A binder for this site on a GDSL family lipolytic protein from a Chitinophagaceae bacterium has to deal with a mixed surface. Aromatic and aliphatic side chains, presented on helices, lie close to lysines, an aspartate and a glycine-rich loop, so covering the nonpolar groups also means accommodating the polar ones. The structures and binding outcomes described here all come from computation, not from measurement.

Target sequence: MHTIVFFGDSITQQGNSGNGFIAQLRQQLSATDYQLIGAGIGGNKVYDLYLRLERDVLLLEPDTTVILIGINDIWHKEKGIGVDIVKYEQFYRAIIEKLLQHQSKVILCTLTVIGERTNQSNPMDADLEAYSQVVTTLASDYQITCVALRQIFTQYLQIHNTTNAYKGILTTDGVHLNTIGNTLVATALLPLLQQLSN

The starting design is a helical minibinder of 78 residues: MEELLEQAREIARRIIKMVPRYRGEDEETRKRYVNETWNEFVKVRKKLAASPDLLIIYKADKIAEQVRAAADEILAPQ

Its third helix makes most of the contacts, running from target Tyr50 and Phe91, past Tyr47 and Asp48, to Lys79 and Ile81. Its second helix reaches target Gly80 and Lys87. Each mutant is made from, and compared with, the best design so far, which I call the template.

We begin with Leu54Gln/Ile57Phe, both on helix 3. Binder Leu54 rests against target Tyr50 and Phe91, and Ile57 against target Lys87 and Phe91. In the prediction, the pair seems to hurt binding badly. No reliable docked arrangement emerges, and the template stays. A polar amide may be unwelcome among the aromatic rings, or the phenylalanine may be too bulky, but this mutant cannot separate the two.

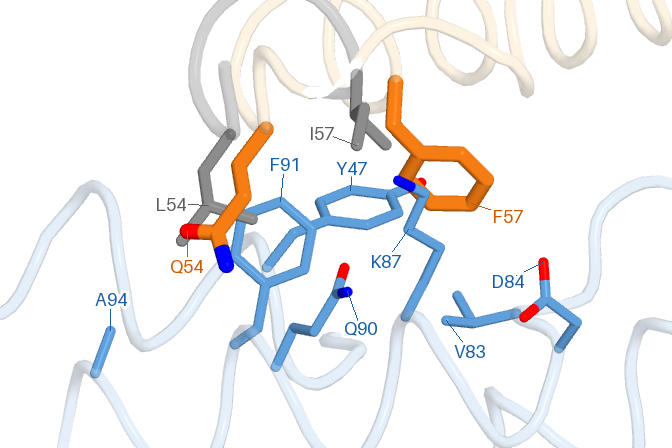
Leu54Gln/Ile57Phe near target Lys87, Gln90 and Phe91, with old side chains in gray, new ones in orange and target residues in blue. The close-ups each come from a single predicted structure, whose polar contacts are dashed; some don't hold up in repeat predictions, and the text doesn't count them.

Phe41Leu changes a helix 2 residue that has no consistent contact with the target. With this mutation, recognition of the target is predicted to improve, and the mutant becomes the template. The leucine makes no steady contact either, so the interface does not explain the gain. It may reflect how the binder's own helices fit together.

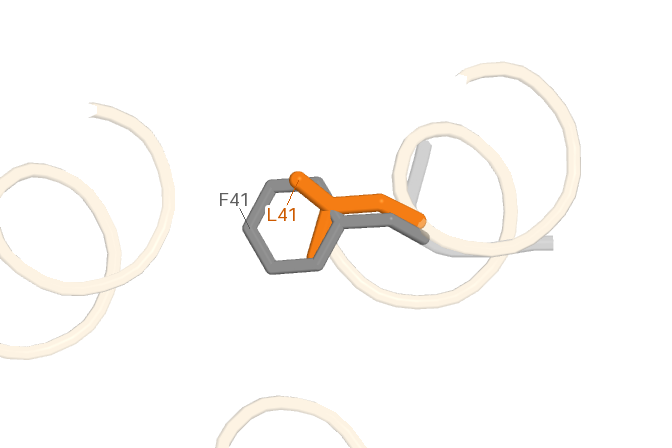
Phe41Leu, with no target residue near enough to be drawn.

Tyr58Thr replaces a helix 3 ring that lies against target Tyr47, Leu51 and Phe91. The modelled interface becomes neither stronger nor weaker, and the template keeps its tyrosine. Threonine still touches Tyr47 and Leu51, although it no longer reaches Phe91, and binder Glu65 loses a contact with target Ile81. Apparently a small branched side chain with a methyl group can do enough here.

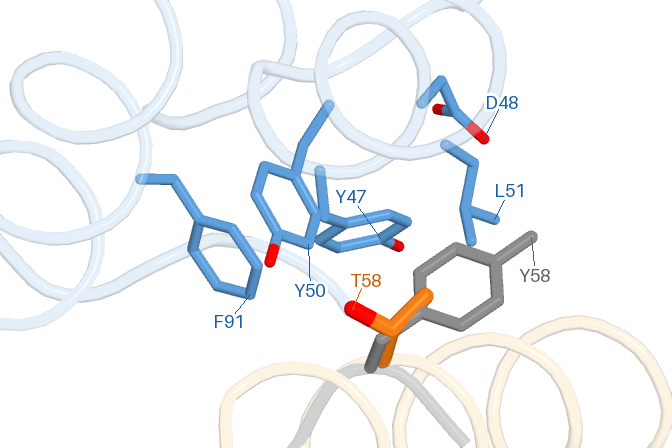
Tyr58Thr beside target Tyr47, Leu51 and Phe91.

Tyr58Gln puts a flexible amide in place of the same ring, against Tyr47, Leu51 and Phe91. This mutation greatly weakens predicted binding, leaves the binder without a dependable placement, and is dropped. Since threonine is tolerated, losing the ring cannot be the whole reason. More likely, glutamine carries its polar end into a nonpolar patch where it finds no hydrogen-bond partner.

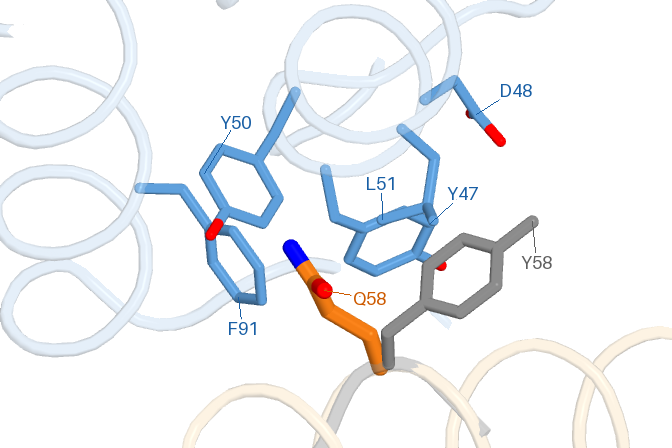
Tyr58Gln, laid onto the template's pose, with target Tyr47, Leu51 and Phe91.

Tyr58Trp/Glu65Gln enlarges that ring and neutralizes a carboxylate further along helix 3. Binder Glu65 forms a salt bridge with target Lys45, hydrogen bonds to Tyr47 and touches Ile81, while sitting near the like charge of Asp48. The combination seems very damaging to computed binding and is not kept. Tryptophan holds on to Tyr47 and Leu51 but not Phe91, and glutamine retains the Tyr47 and Ile81 contacts without the salt bridge. Either the lost ion pair or an awkward fit of the indole could be responsible.

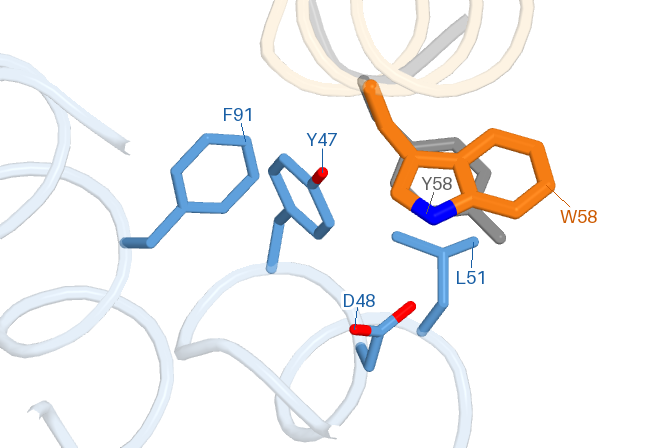
Tyr58Trp, from the double mutant, with target Tyr47, Leu51 and Phe91.

Lys62Glu reverses the charge of a helix 3 residue that forms a salt bridge with target Asp48. Should this mutation be made, recognition is expected to deteriorate sharply, so the lysine stays. The model can no longer place the binder with confidence. The likely cause is that an attraction has become a repulsion between carboxylates.

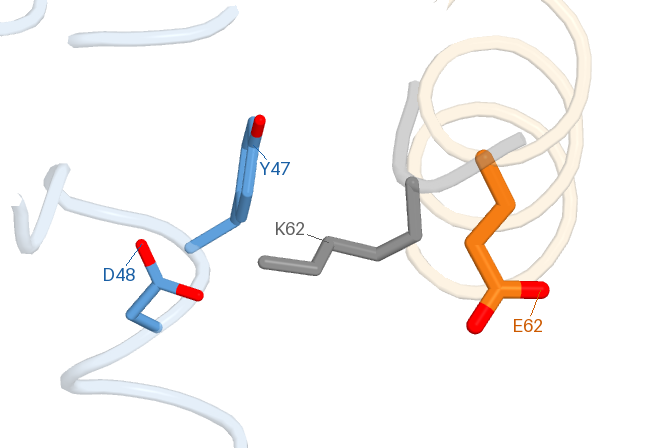
Lys62Glu next to target Tyr47 and Asp48.

Ala49Gln/Ile57Val changes the end of helix 2 and the early part of helix 3. In the current template Ala49 has no steady target contact, while Ile57 lies against target Lys87 and Phe91. The predicted interface becomes stronger, and both mutations pass into the template. Gln49 makes a backbone hydrogen bond to Lys87, valine keeps the isoleucine's partners, and binder Leu54 now also touches target Gln90. A smaller residue at 57 may let the helix settle closer, but neither mutation can be credited alone. The hydrogen bond is also not specific to glutamine, since Ala49 makes it in the starting model.

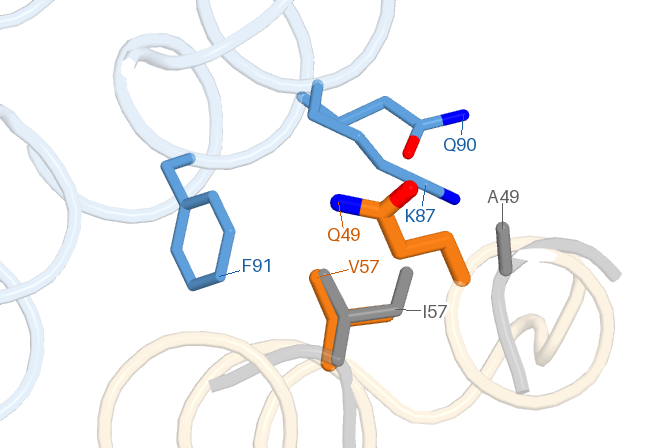
Ala49Gln/Ile57Val with target Lys87, Gln90 and Phe91.

Gln7Glu adds a negative charge on helix 1, where the glutamine has no regular partner on the target. It leaves predicted binding about as it is and is not carried forward. The glutamate finds no partner either, as one would expect of a position away from the interface.

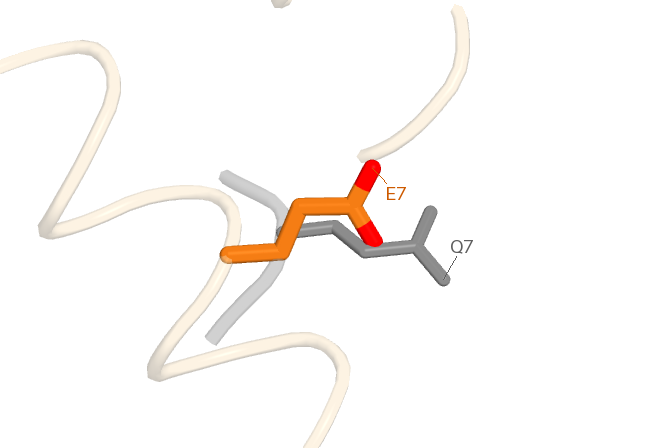
Gln7Glu, with no target residue within drawing range.

Arg45Asn/Leu54Tyr alters both contacting helices. Binder Arg45, on helix 2, hydrogen bonds to the backbone of target Gly80, and Leu54 now sits against Tyr50, Gln90 and Phe91. The pair seems to cost a great deal of modelled binding and is set aside. No convincing complex is found. Asparagine is probably too short to reach the loop, and tyrosine may crowd a space that suits leucine, though either change might be enough.

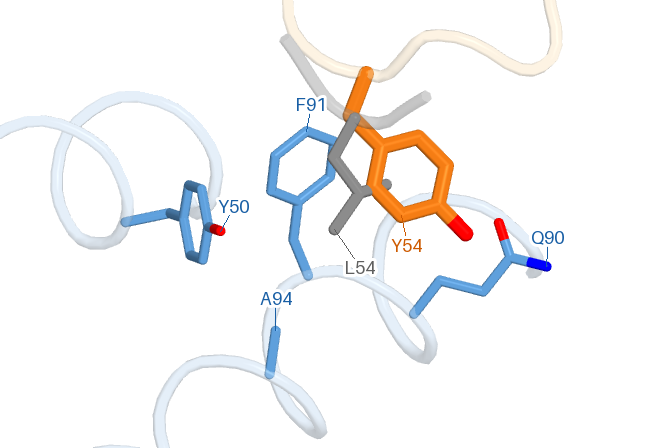
Leu54Tyr, from the double mutant, among target Tyr50, Gln90, Phe91 and Ala94.

Glu65Gly removes the side chain that engages target Lys45, Tyr47 and Ile81. Recognition is predicted to deteriorate severely, and the template is unchanged. Only a glancing contact with Ile81 remains. The loss of both the salt bridge and the hydrogen bond is a plausible cause, and glycine may also loosen the helix.

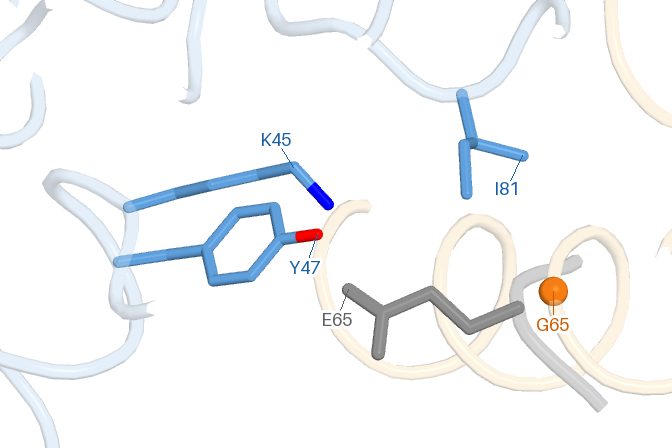
Glu65Gly with target Lys45, Tyr47 and Ile81.

Lys62His offers target Asp48 an imidazole in place of its lysine partner. Under this mutation the computed interface becomes far weaker, with no trustworthy pose, and lysine is retained. Histidine is shorter and mostly uncharged at neutral pH, so it presumably cannot sustain the salt bridge. Simply avoiding a negative charge here appears not to be enough.

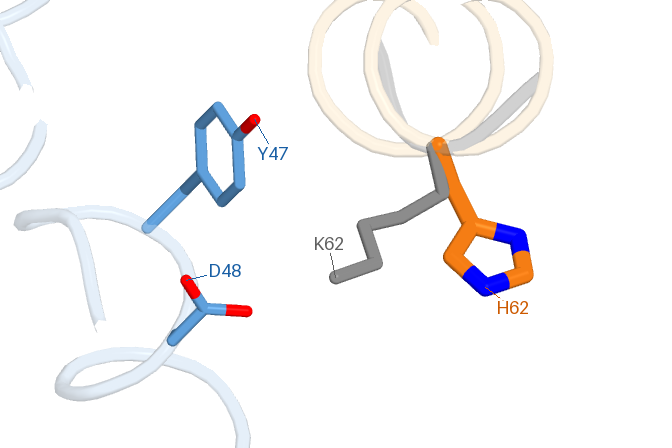
Lys62His facing target Tyr47 and Asp48.

Lys62Phe exchanges the same partner of Asp48 for a nonpolar ring. It weakens predicted binding by a wide margin and is also discarded. Again the binder has no well-defined position on the target. Acidic, neutral polar and hydrophobic replacements all fare badly, which suggests that what counts is the positive charge delivered to Asp48.

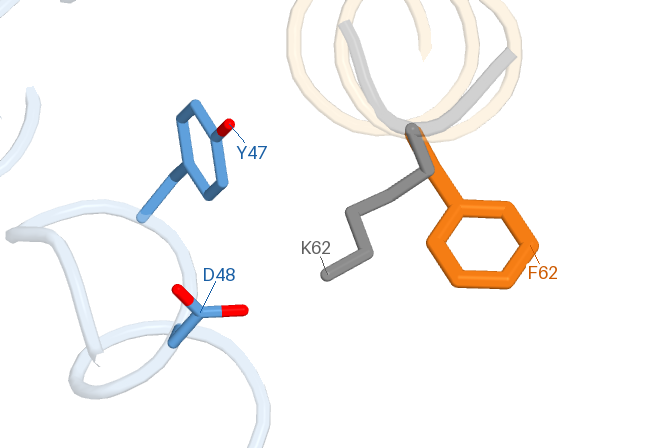
Lys62Phe alongside target Tyr47 and Asp48.

Asp61Glu lengthens by one methylene a helix 3 side chain that leans on target Tyr47. It seems to help binding in the prediction, and the mutant becomes the template. Glutamate touches the same tyrosine and gains no new partner, so the contacts alone do not account for the improvement. The longer chain may cover the ring better, and glutamate generally suits a helix better than aspartate does.

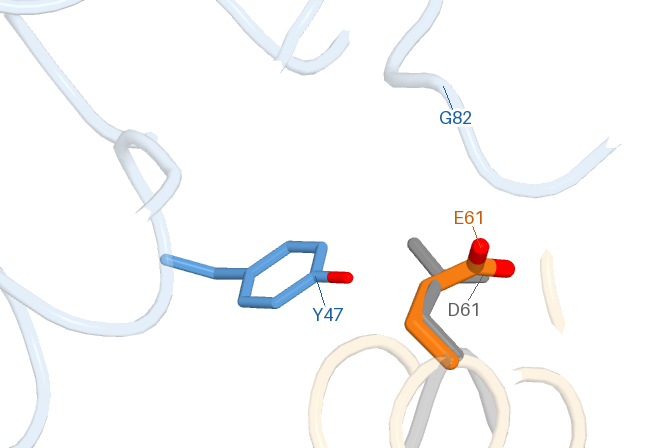
Asp61Glu near target Tyr47 and Gly82.

Glu65Gln, now on its own, keeps the shape but removes the charge of the residue that pairs with target Lys45 and hydrogen bonds to Tyr47. Recognition is expected to deteriorate, though less than with glycine, and the glutamate stays. Glutamine preserves the hydrogen bond and touches Ile81, but the salt bridge is gone. That bridge is apparently worth more than any relief of repulsion from Asp48. The heavier loss with Tyr58Trp/Glu65Gln hints that tryptophan does harm of its own, although the templates differ.

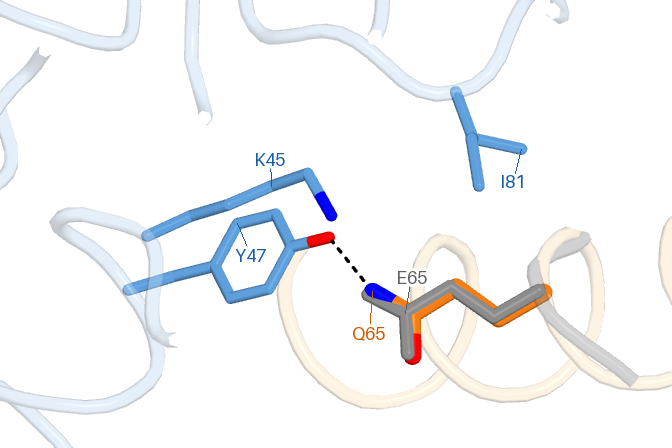
Glu65Gln with target Lys45, Tyr47 and Ile81.

Gln66Ala trims the next residue along helix 3, which has no lasting contact with the target. The modelled interface is essentially unchanged, and the mutation is not adopted. Alanine makes no steady contact either, so this side chain seems to contribute little despite neighboring Glu65.

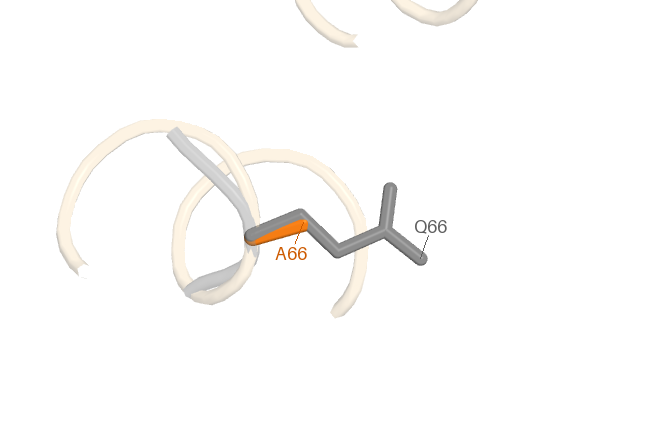
Gln66Ala, with no target residue close enough to show.

The best design overall carries Phe41Leu/Ala49Gln/Ile57Val/Asp61Glu: MEELLEQAREIARRIIKMVPRYRGEDEETRKRYVNETWNELVKVRKKLQASPDLLIVYKAEKIAEQVRAAADEILAPQ

It is predicted to bind far better than the starting design, and its interface is modelled with confidence. In this model the backbone hydrogen bond to target Lys87 comes from binder Ser51, and binder Asp72 forms a salt bridge with target Lys79.

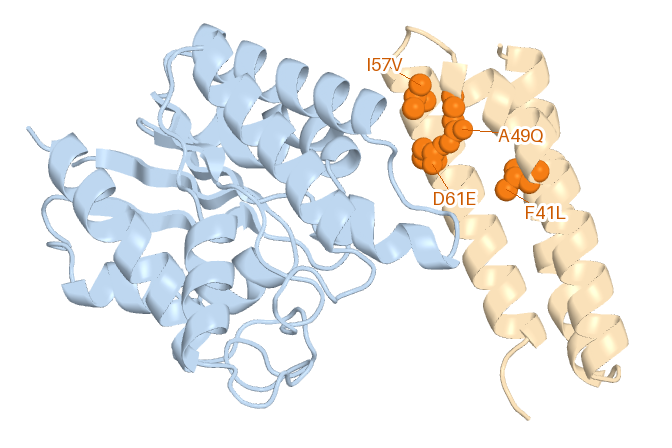
The final complex, with the target in pale blue, the binder in pale orange and side chains that differ from the start as orange spheres.

The predictions favor a helix that matches this site's charges and covers its nonpolar patch with modestly sized side chains. The clearest preferences are for lysine at binder position 62, opposite target Asp48, and glutamate at 65, opposite Lys45 and Tyr47. Glutamate is preferred to aspartate at 61, against Tyr47, and position 58 accepts tyrosine or threonine against Tyr47 and Leu51. Leu54 and Val57 suit the region around target Phe91, and binder Arg45 is worth keeping for its bond to Gly80, although all three positions are varied only in double mutants. Behind the interface, leucine is favored over phenylalanine at 41. The predictions argue against removing the charge at 62 or 65 and against glutamine at 58 and, more tentatively, against a larger ring at 54, 57 or 58 or a polar residue at 54.